The starting design is a 122-residue nanobody against a TerB family tellurite resistance protein from Bacillota, and the modelling finds no reliable way to seat it there. All structures and binding effects here come from computation rather than experiment.

Target (possibly one domain of the protein): MDFFSKDQSFHTSSKYEPIYQFFNTKYKIGYKDLFLVCAAIGAKNDKRTQPLDQKGREFRSSFFSDKERKLVYSIILNDEEKGKNLESFSNSEFPKVARKLLQEYAEGGMDLLIEKVFKEKWNGHSLDDDHDRYEIDLLKYILADYKEVPF

Starting nanobody: QVQLVESGGGLVQAGGSLRLSCAASGLTFSNYFMGWFRQAPGKEREFVAAIDSDGRTAYADSVKGRFTISRDNSKNTQYLQMNSLKPEDTAVYYCAAGDPDVTIRPEDFDYWGQGTQVTVSS

Structure prediction before any mutation:
Amino acid sequence: MDFFSKDQSFHTSSKYEPIYQFFNTKYKIGYKDLFLVCAAIGAKNDKRTQPLDQKGREFRSSFFSDKERKLVYSIILNDEEKGKNLESFSNSEFPKVARKLLQEYAEGGMDLLIEKVFKEKWNGHSLDDDHDRYEIDLLKYILADYKEVPF
Amino acid sequence: QVQLVESGGGLVQAGGSLRLSCAASGLTFSNYFMGWFRQAPGKEREFVAAIDSDGRTAYADSVKGRFTISRDNSKNTQYLQMNSLKPEDTAVYYCAAGDPDVTIRPEDFDYWGQGTQVTVSS
Repeated sequence: MDFFSKDQSFHTSSKYEPIYQFFNTKYKIGYKDLFLVCAAIGAKNDKRTQPLDQKGREFRSSFFSDKERKLVYSIILNDEEKGKNLESFSNSEFPKVARKLLQEYAEGGMDLLIEKVFKEKWNGHSLDDDHDRYEIDLLKYILADYKEVPF
Repeated sequence: QVQLVESGGGLVQAGGSLRLSCAASGLTFSNYFMGWFRQAPGKEREFVAAIDSDGRTAYADSVKGRFTISRDNSKNTQYLQMNSLKPEDTAVYYCAAGDPDVTIRPEDFDYWGQGTQVTVSS
């Protein structure tokens, strides 16, 4: 199984572009990095959301580090719906399924961050720029979420 | 001041080959995401190929298997080897450099060359 032998194009949703751009501009957190964080949060919480669109930022799977690739495989293999059927996917089908799954988990993960972390600081269009602790807030949420992992 | 200078463009018959070069001054390629874009008349600038600081590569589907991007950090230069050229490859080709956590949209690259014309005759 070699998802990363063929380059895949991933997109963020335009729905959350202001959040991706805010973290990139203010904290120098890359779009790929925040996307993967959101995908991990979504996967850990079994939260998938159909992305609004694919008009956000585009990045390619060929640029994932070895650690990022391992994270992606762990997300895909642990999915109860698609992971159960992993052997049935051809080399041409598996990358498409994995791309869709990652994008759904990333959208779902961002939904959770809005619900649990950003809350009223997200007004539907922008994050409250007077707040300067979003990076710390995100880290605290991630640490608390992982301590609750049943594994 | 940062400058990217493309060279190697020209006229070639379909099925032929060209090698484009992009030399940089004022920045160190080893710290940057490097790419090639192209723009045909009346069309938007489109992604062709990219290479990261670790040598990982990506290609547009339309050029995959025919084009090869590479870099030589000791010469502060990147290259695009273009084989099996087709008339639809005719465009101005631009060298670009940007943030290592790259999206591949043209607006996400910080530095651009002036472009080199590639014309593929049928």

Numbering runs sequentially along each chain, without an antibody scheme. Each mutant is built from and compared with the template, the best nanobody so far.

## Mutant 1

With R56S in CDR2 and R105F in CDR3, predicted affinity falls. Both remove a positive charge, but neither template nor mutant docks convincingly, so contacts cannot explain the drop.

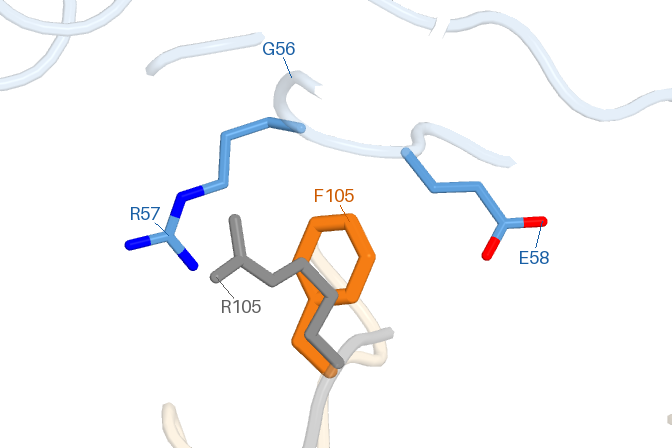
R105F near target Gly56, Arg57 and Glu58, with the old side chain gray, the new one orange and target residues blue. The close-ups each come from a single predicted structure, whose polar contacts are dashed; the discussion ignores those that don't recur across predictions.

## Mutant 2

T57D in CDR2 plus V102T in CDR3 ranks higher and becomes the template. A defined pose appears, with the backbone of binder Asp57 hydrogen bonding to target Ser62, while binder Thr102 makes no consistent contact. A backbone bond needs no particular side chain, so the cause of the gain is unclear.

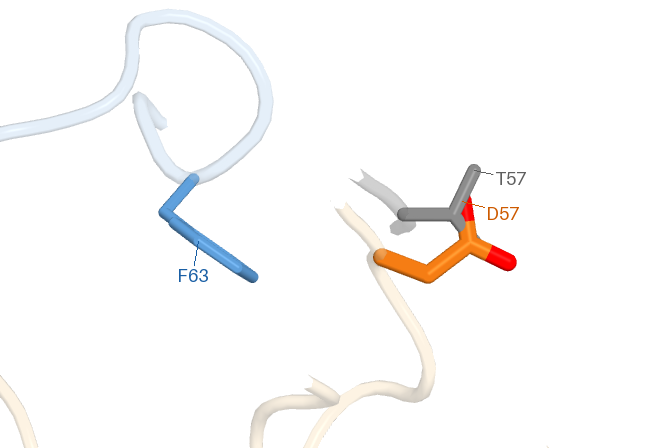
T57D shown with target Phe63.

## Mutant 3

G98R and R105N, both in CDR3, make the modelled interaction much weaker. In the template, binder Gly98 has no lasting contact, and Arg105 hydrogen bonds to the backbone of target Lys55 and Gly56, despite the like charge of target Arg57 nearby. The mutant has no dependable pose. Lost bonds or a stiffer loop could be responsible.

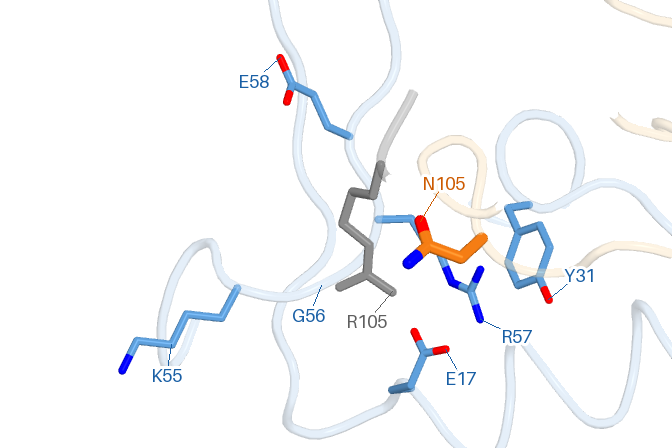
R105N laid onto the template's pose, near target Lys55, Gly56, Arg57 and Glu58.

## Mutant 4

Predicted affinity falls sharply with N31L in CDR1 and I104V in CDR3. Binder Asn31 has no regular contact, but Ile104 pairs backbone to backbone with target Glu58 and rests against that residue and target Arg60. Valine is a carbon shorter and may fill this spot poorly, though either mutation could explain why the pose dissolves.

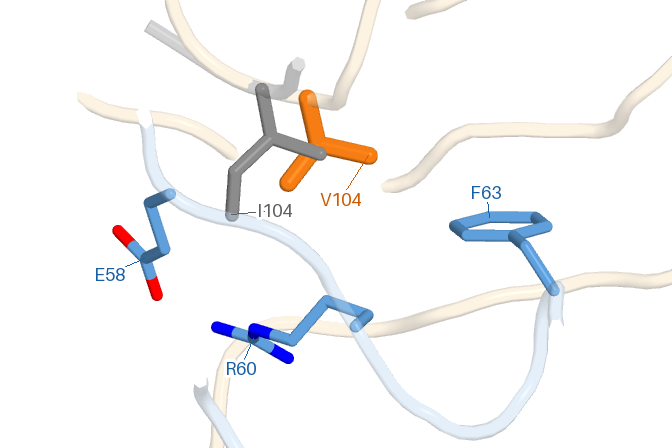
I104V overlaid on the template's pose, with target Glu58, Arg60 and Phe63.

## Mutant 5

Combining F33D in CDR1 with R105W in CDR3 is predicted to diminish binding greatly. Binder Phe33 lies against target Phe63, and aspartate is a poor substitute beside an aromatic ring. Tryptophan also cannot reproduce the hydrogen bonding of binder Arg105. No clear pose remains.

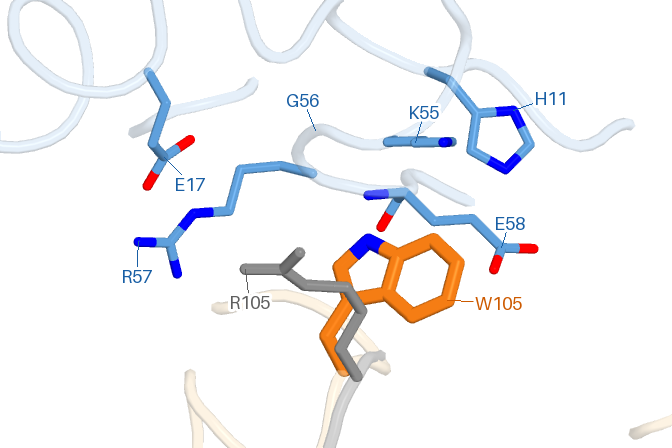
R105W placed in the template's pose, near target Glu17, Lys55, Gly56 and Arg57.

## Mutant 6

F33E in CDR1 with R56H in CDR2 ranks far lower. Again a carboxylate replaces an aromatic partner of target Phe63. Binder Arg56 lies along target Ser62 and Phe63, close to target Arg69. Histidine should ease that repulsion but lacks arginine's reach, and the placement becomes uncertain.

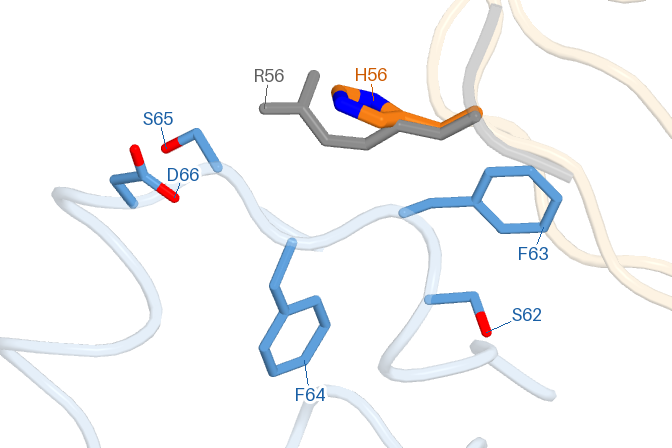
R56H superimposed on the template's pose, with target Ser62, Phe63 and Asp66.

## Mutant 7

The CDR2 pair A50I and A58N leaves the modelled interaction far weaker. Both binder alanines touch target Phe63, and Ala58 also meets target Arg60. The mutant fails to settle, plausibly because larger side chains crowd the space the ring occupies.

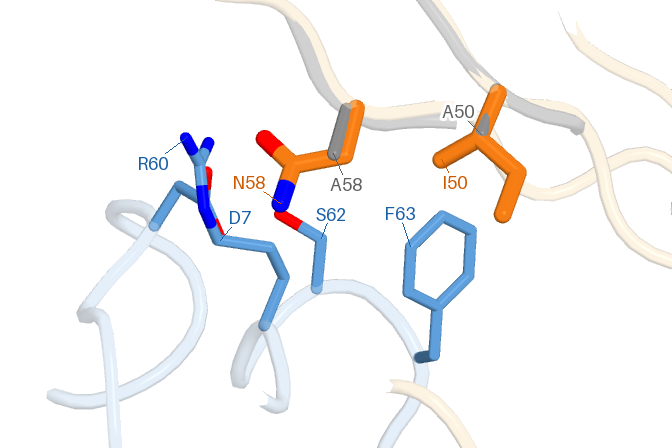
A58N and A50I laid onto the template's pose, around target Arg60, Ser62 and Phe63.

## Mutant 8

D52Q and D57G, both in CDR2, send predicted affinity steeply down. Binder Asp52 flanks target Phe63, and Asp57 supplies the backbone bond to target Ser62. Glutamine is longer and glycine may loosen the loop, so either could account for the loss of a defined pose.

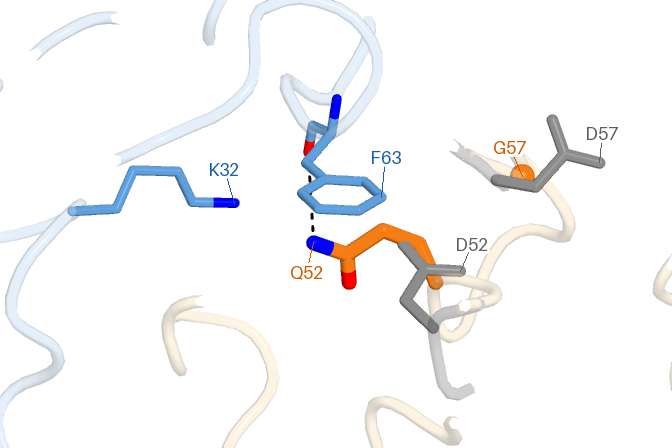
D57G and D52Q with target Lys32 and Phe63.

## Mutant 9

P100S and R105N in CDR3 are predicted to boost binding greatly, and both enter the template. Binder position 100 makes no stable contact before or after. Asn105 gives up arginine's bonds to target Lys55 and Gly56, instead leaning on target Arg57 and hydrogen bonding to the backbone of target Glu58. Its neutral amide removes a like-charge pairing, and another, between binder Asp101 and target Asp33, also disappears.

R105N was also in mutant 3, so its company matters. Removing the proline may let the loop adjust.

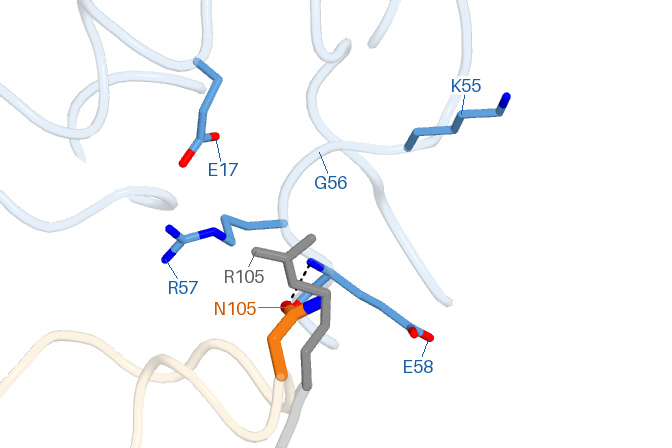
R105N beside target Lys55, Gly56, Arg57 and Glu58.

## Mutant 10

The mutant carrying D101G and T103I in CDR3 ranks much lower. Binder Asp101 only grazes target Lys32, whereas Thr103 nestles against target Tyr31 and Arg57. Isoleucine adds bulk and removes a hydroxyl, while glycine adds flexibility. Which of these unsettles the pose is unresolved.

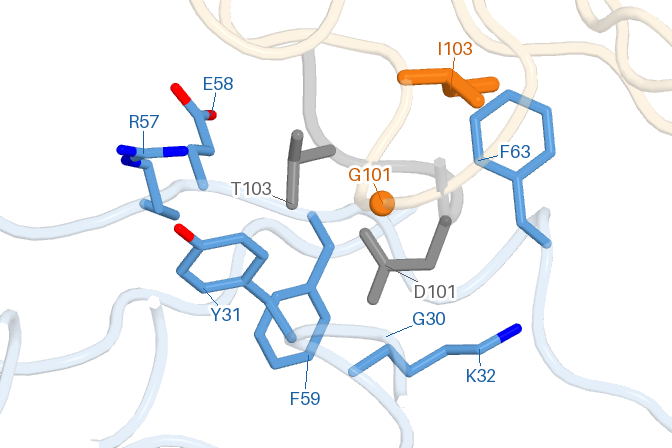
D101G and T103I overlaid on the template's pose, near target Tyr31, Lys32 and Arg57.

## Mutant 11

With I51S and A58F in CDR2, predicted affinity falls a long way. Binder Ile51 merely brushes target Phe63, though this position usually helps support the nanobody fold. Phenylalanine probably overfills the space Ala58 occupies beside target Arg60 and Phe63. No trustworthy pose emerges.

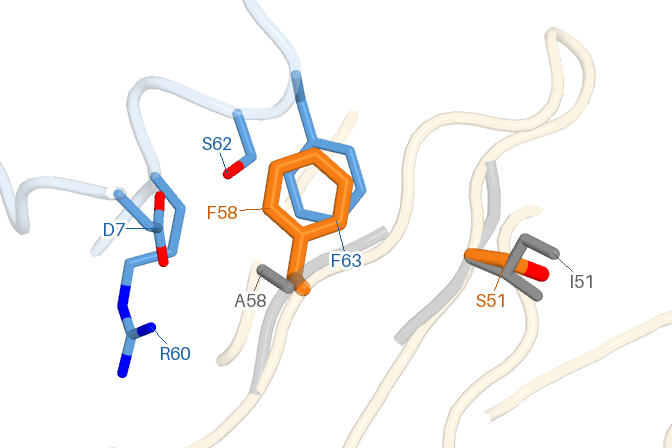
A58F and I51S placed in the template's pose, with target Arg60, Ser62 and Phe63.

## Mutant 12

A50V and Y59R in CDR2 greatly weaken the modelled interaction, and the docking becomes ambiguous. Valine enlarges binder Ala50 right beside target Phe63. Binder Tyr59 hydrogen bonds through its backbone to target Arg60, and an arginine here could bring like charges together.

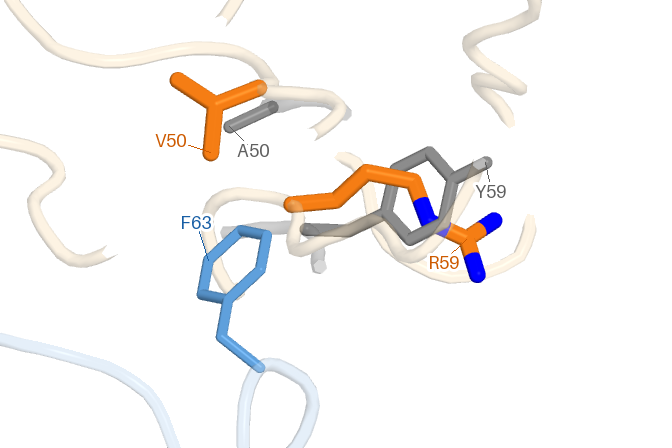
Y59R and A50V shown with target Phe63.

## Mutant 13

R56W in CDR2 together with I104H in CDR3 ranks far below the template and has no settled pose. Rigid rings replace binder Arg56, which follows target Ser62 and Phe63, and Ile104, which fits against target Glu58 and Arg60. Either ring may be the wrong shape.

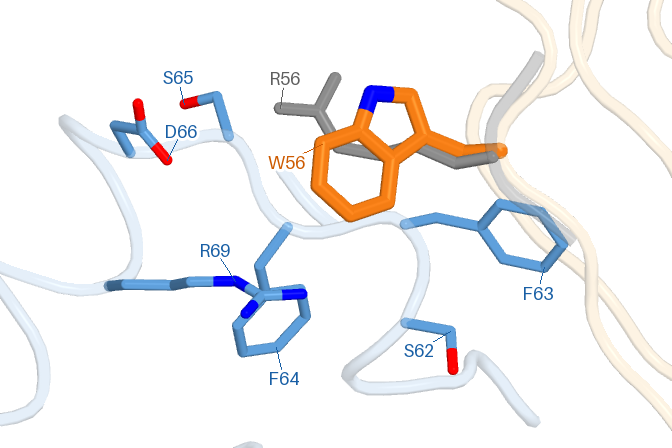
R56W superimposed on the template's pose, near target Ser62, Phe63, Asp66 and Arg69.

## Mutant 14

A58Y in CDR2 and E107W in CDR3 are predicted to diminish binding severely. Binder Glu107 only skims target Arg57, but tryptophan forfeits a complementary charge. As with asparagine and phenylalanine, enlarging binder Ala58 accompanies a lost pose, suggesting little room beside target Arg60 and Phe63.

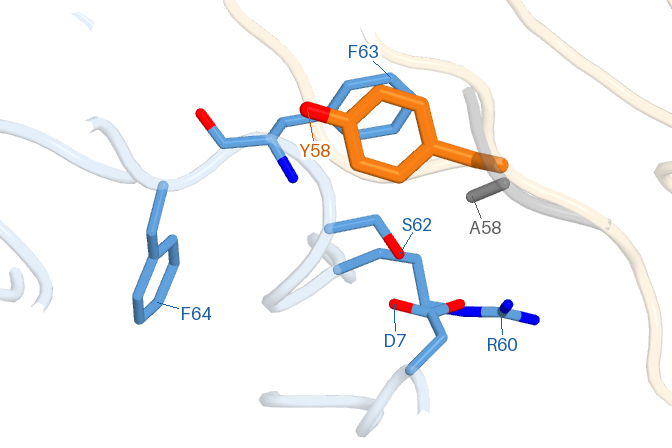
A58Y laid onto the template's pose, with target Arg60, Ser62 and Phe63.

## Mutant 15

Predicted affinity falls markedly with D57T in CDR2 and N105K in CDR3. The pose survives, and binder Thr57 keeps the backbone bond to target Ser62. Lys105 bonds to the backbone of target Gly56, losing asparagine's contacts with target Arg57 and Glu58, and binder Ala50 loses touch with target Phe63. These shifts point toward the long, positive lysine, although the reversion at binder position 57 may contribute.

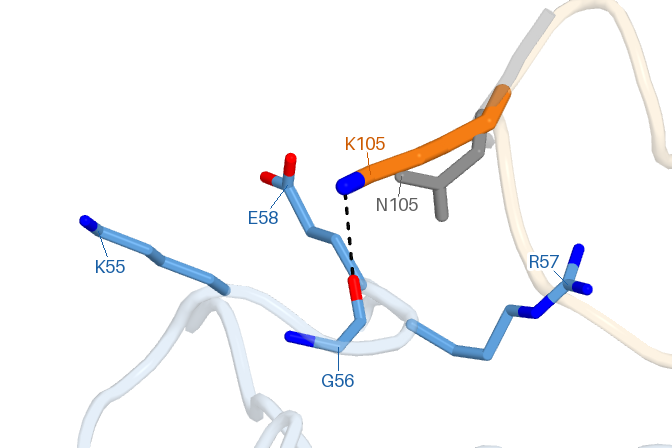
N105K near target Gly56, Arg57 and Glu58.

## Mutant 16

T103I plus I104D in CDR3 ranks much lower, with no clear placement. Binder Thr103 again gives way to a bulkier residue beside target Tyr31 and Arg57. Aspartate replaces the nonpolar surface of binder Ile104 with a negative charge next to target Glu58, a likely mismatch.

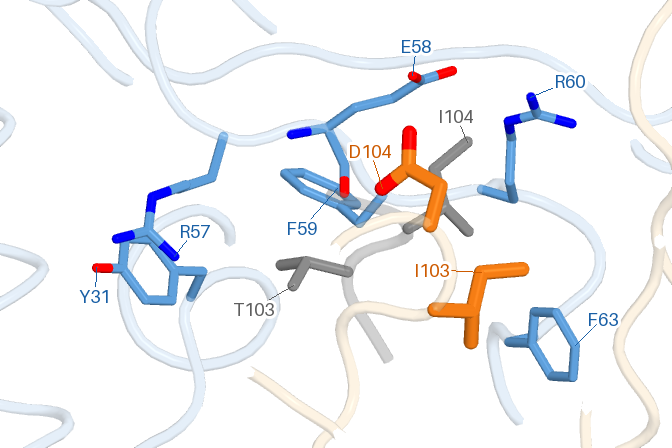
T103I and I104D with target Tyr31, Arg57, Glu58 and Arg60.

## Mutant 17

With G98R and D101K in CDR3, the modelled interaction gets stronger, and both mutations are kept. Binder Arg98, like the glycine before it, has no persistent contact. Where Asp101 only grazed target Lys32, binder Lys101 hydrogen bonds to the backbone of target Lys28 and lies against target Gly30. Binder Thr103 gains contact with target Glu58 and Phe59, and binder Glu107 settles against target Arg57.

Lysine's reach plausibly helps seat the loop, though its effect is not isolated. G98R, also part of mutant 3, is evidently tolerated in this setting.

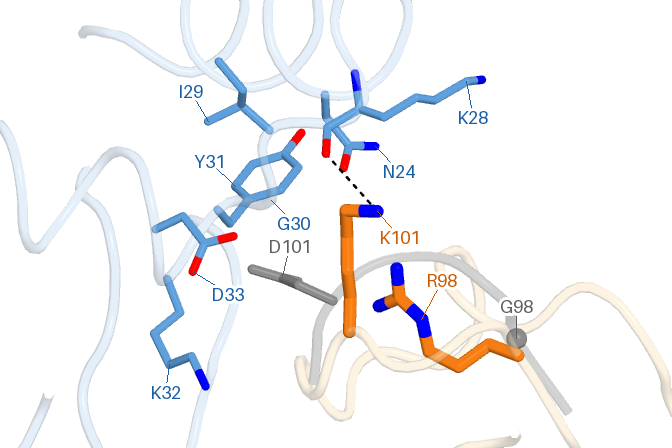
D101K and G98R near target Lys28, Gly30 and Lys32.

## What this target wants

Mutant 17 is the best design overall. It carries T57D, G98R, P100S, D101K, V102T and R105N, ranks far higher than the start, and has a confidently predicted interface.

Final nanobody: QVQLVESGGGLVQAGGSLRLSCAASGLTFSNYFMGWFRQAPGKEREFVAAIDSDGRDAYADSVKGRFTISRDNSKNTQYLQMNSLKPEDTAVYYCAARDSKTTINPEDFDYWGQGTQVTVSS

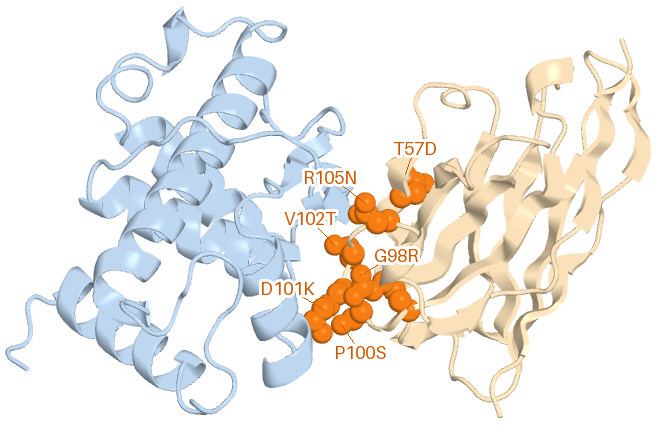
The final complex, with the target pale blue, the binder pale orange and side chains that differ from the start as orange spheres.

The predictions favor a close fit around target Phe63, provided by binder Phe33, Ala50, Asp52, Arg56, Ala58 and Thr102. They point to an aromatic at binder position 33 and small residues at 50 and 58. The backbones of binder Asp57 and Tyr59 add bonds to target Ser62 and Arg60.

Along the target strand from Arg57 to Arg60, they favor compact binder Thr103, nonpolar Ile104 with its backbone pairing, and short, neutral Asn105. Binder Lys101 reaches the neighboring target loop at Lys28 and Gly30. In the final model, binder Glu107 and Asp108 form salt bridges with target Arg57, and binder Arg56 forms one with target Asp66. Like charges remain between binder Arg56 and target Arg69, and between binder framework Lys64 and target Arg60.

Since mutations always come in pairs, these preferences are inferences. In the binder, the predictions argue against acids at 33, added bulk at 50, 58 or 103, rings at 56, replacing Ile104, and a long positive side chain at 105.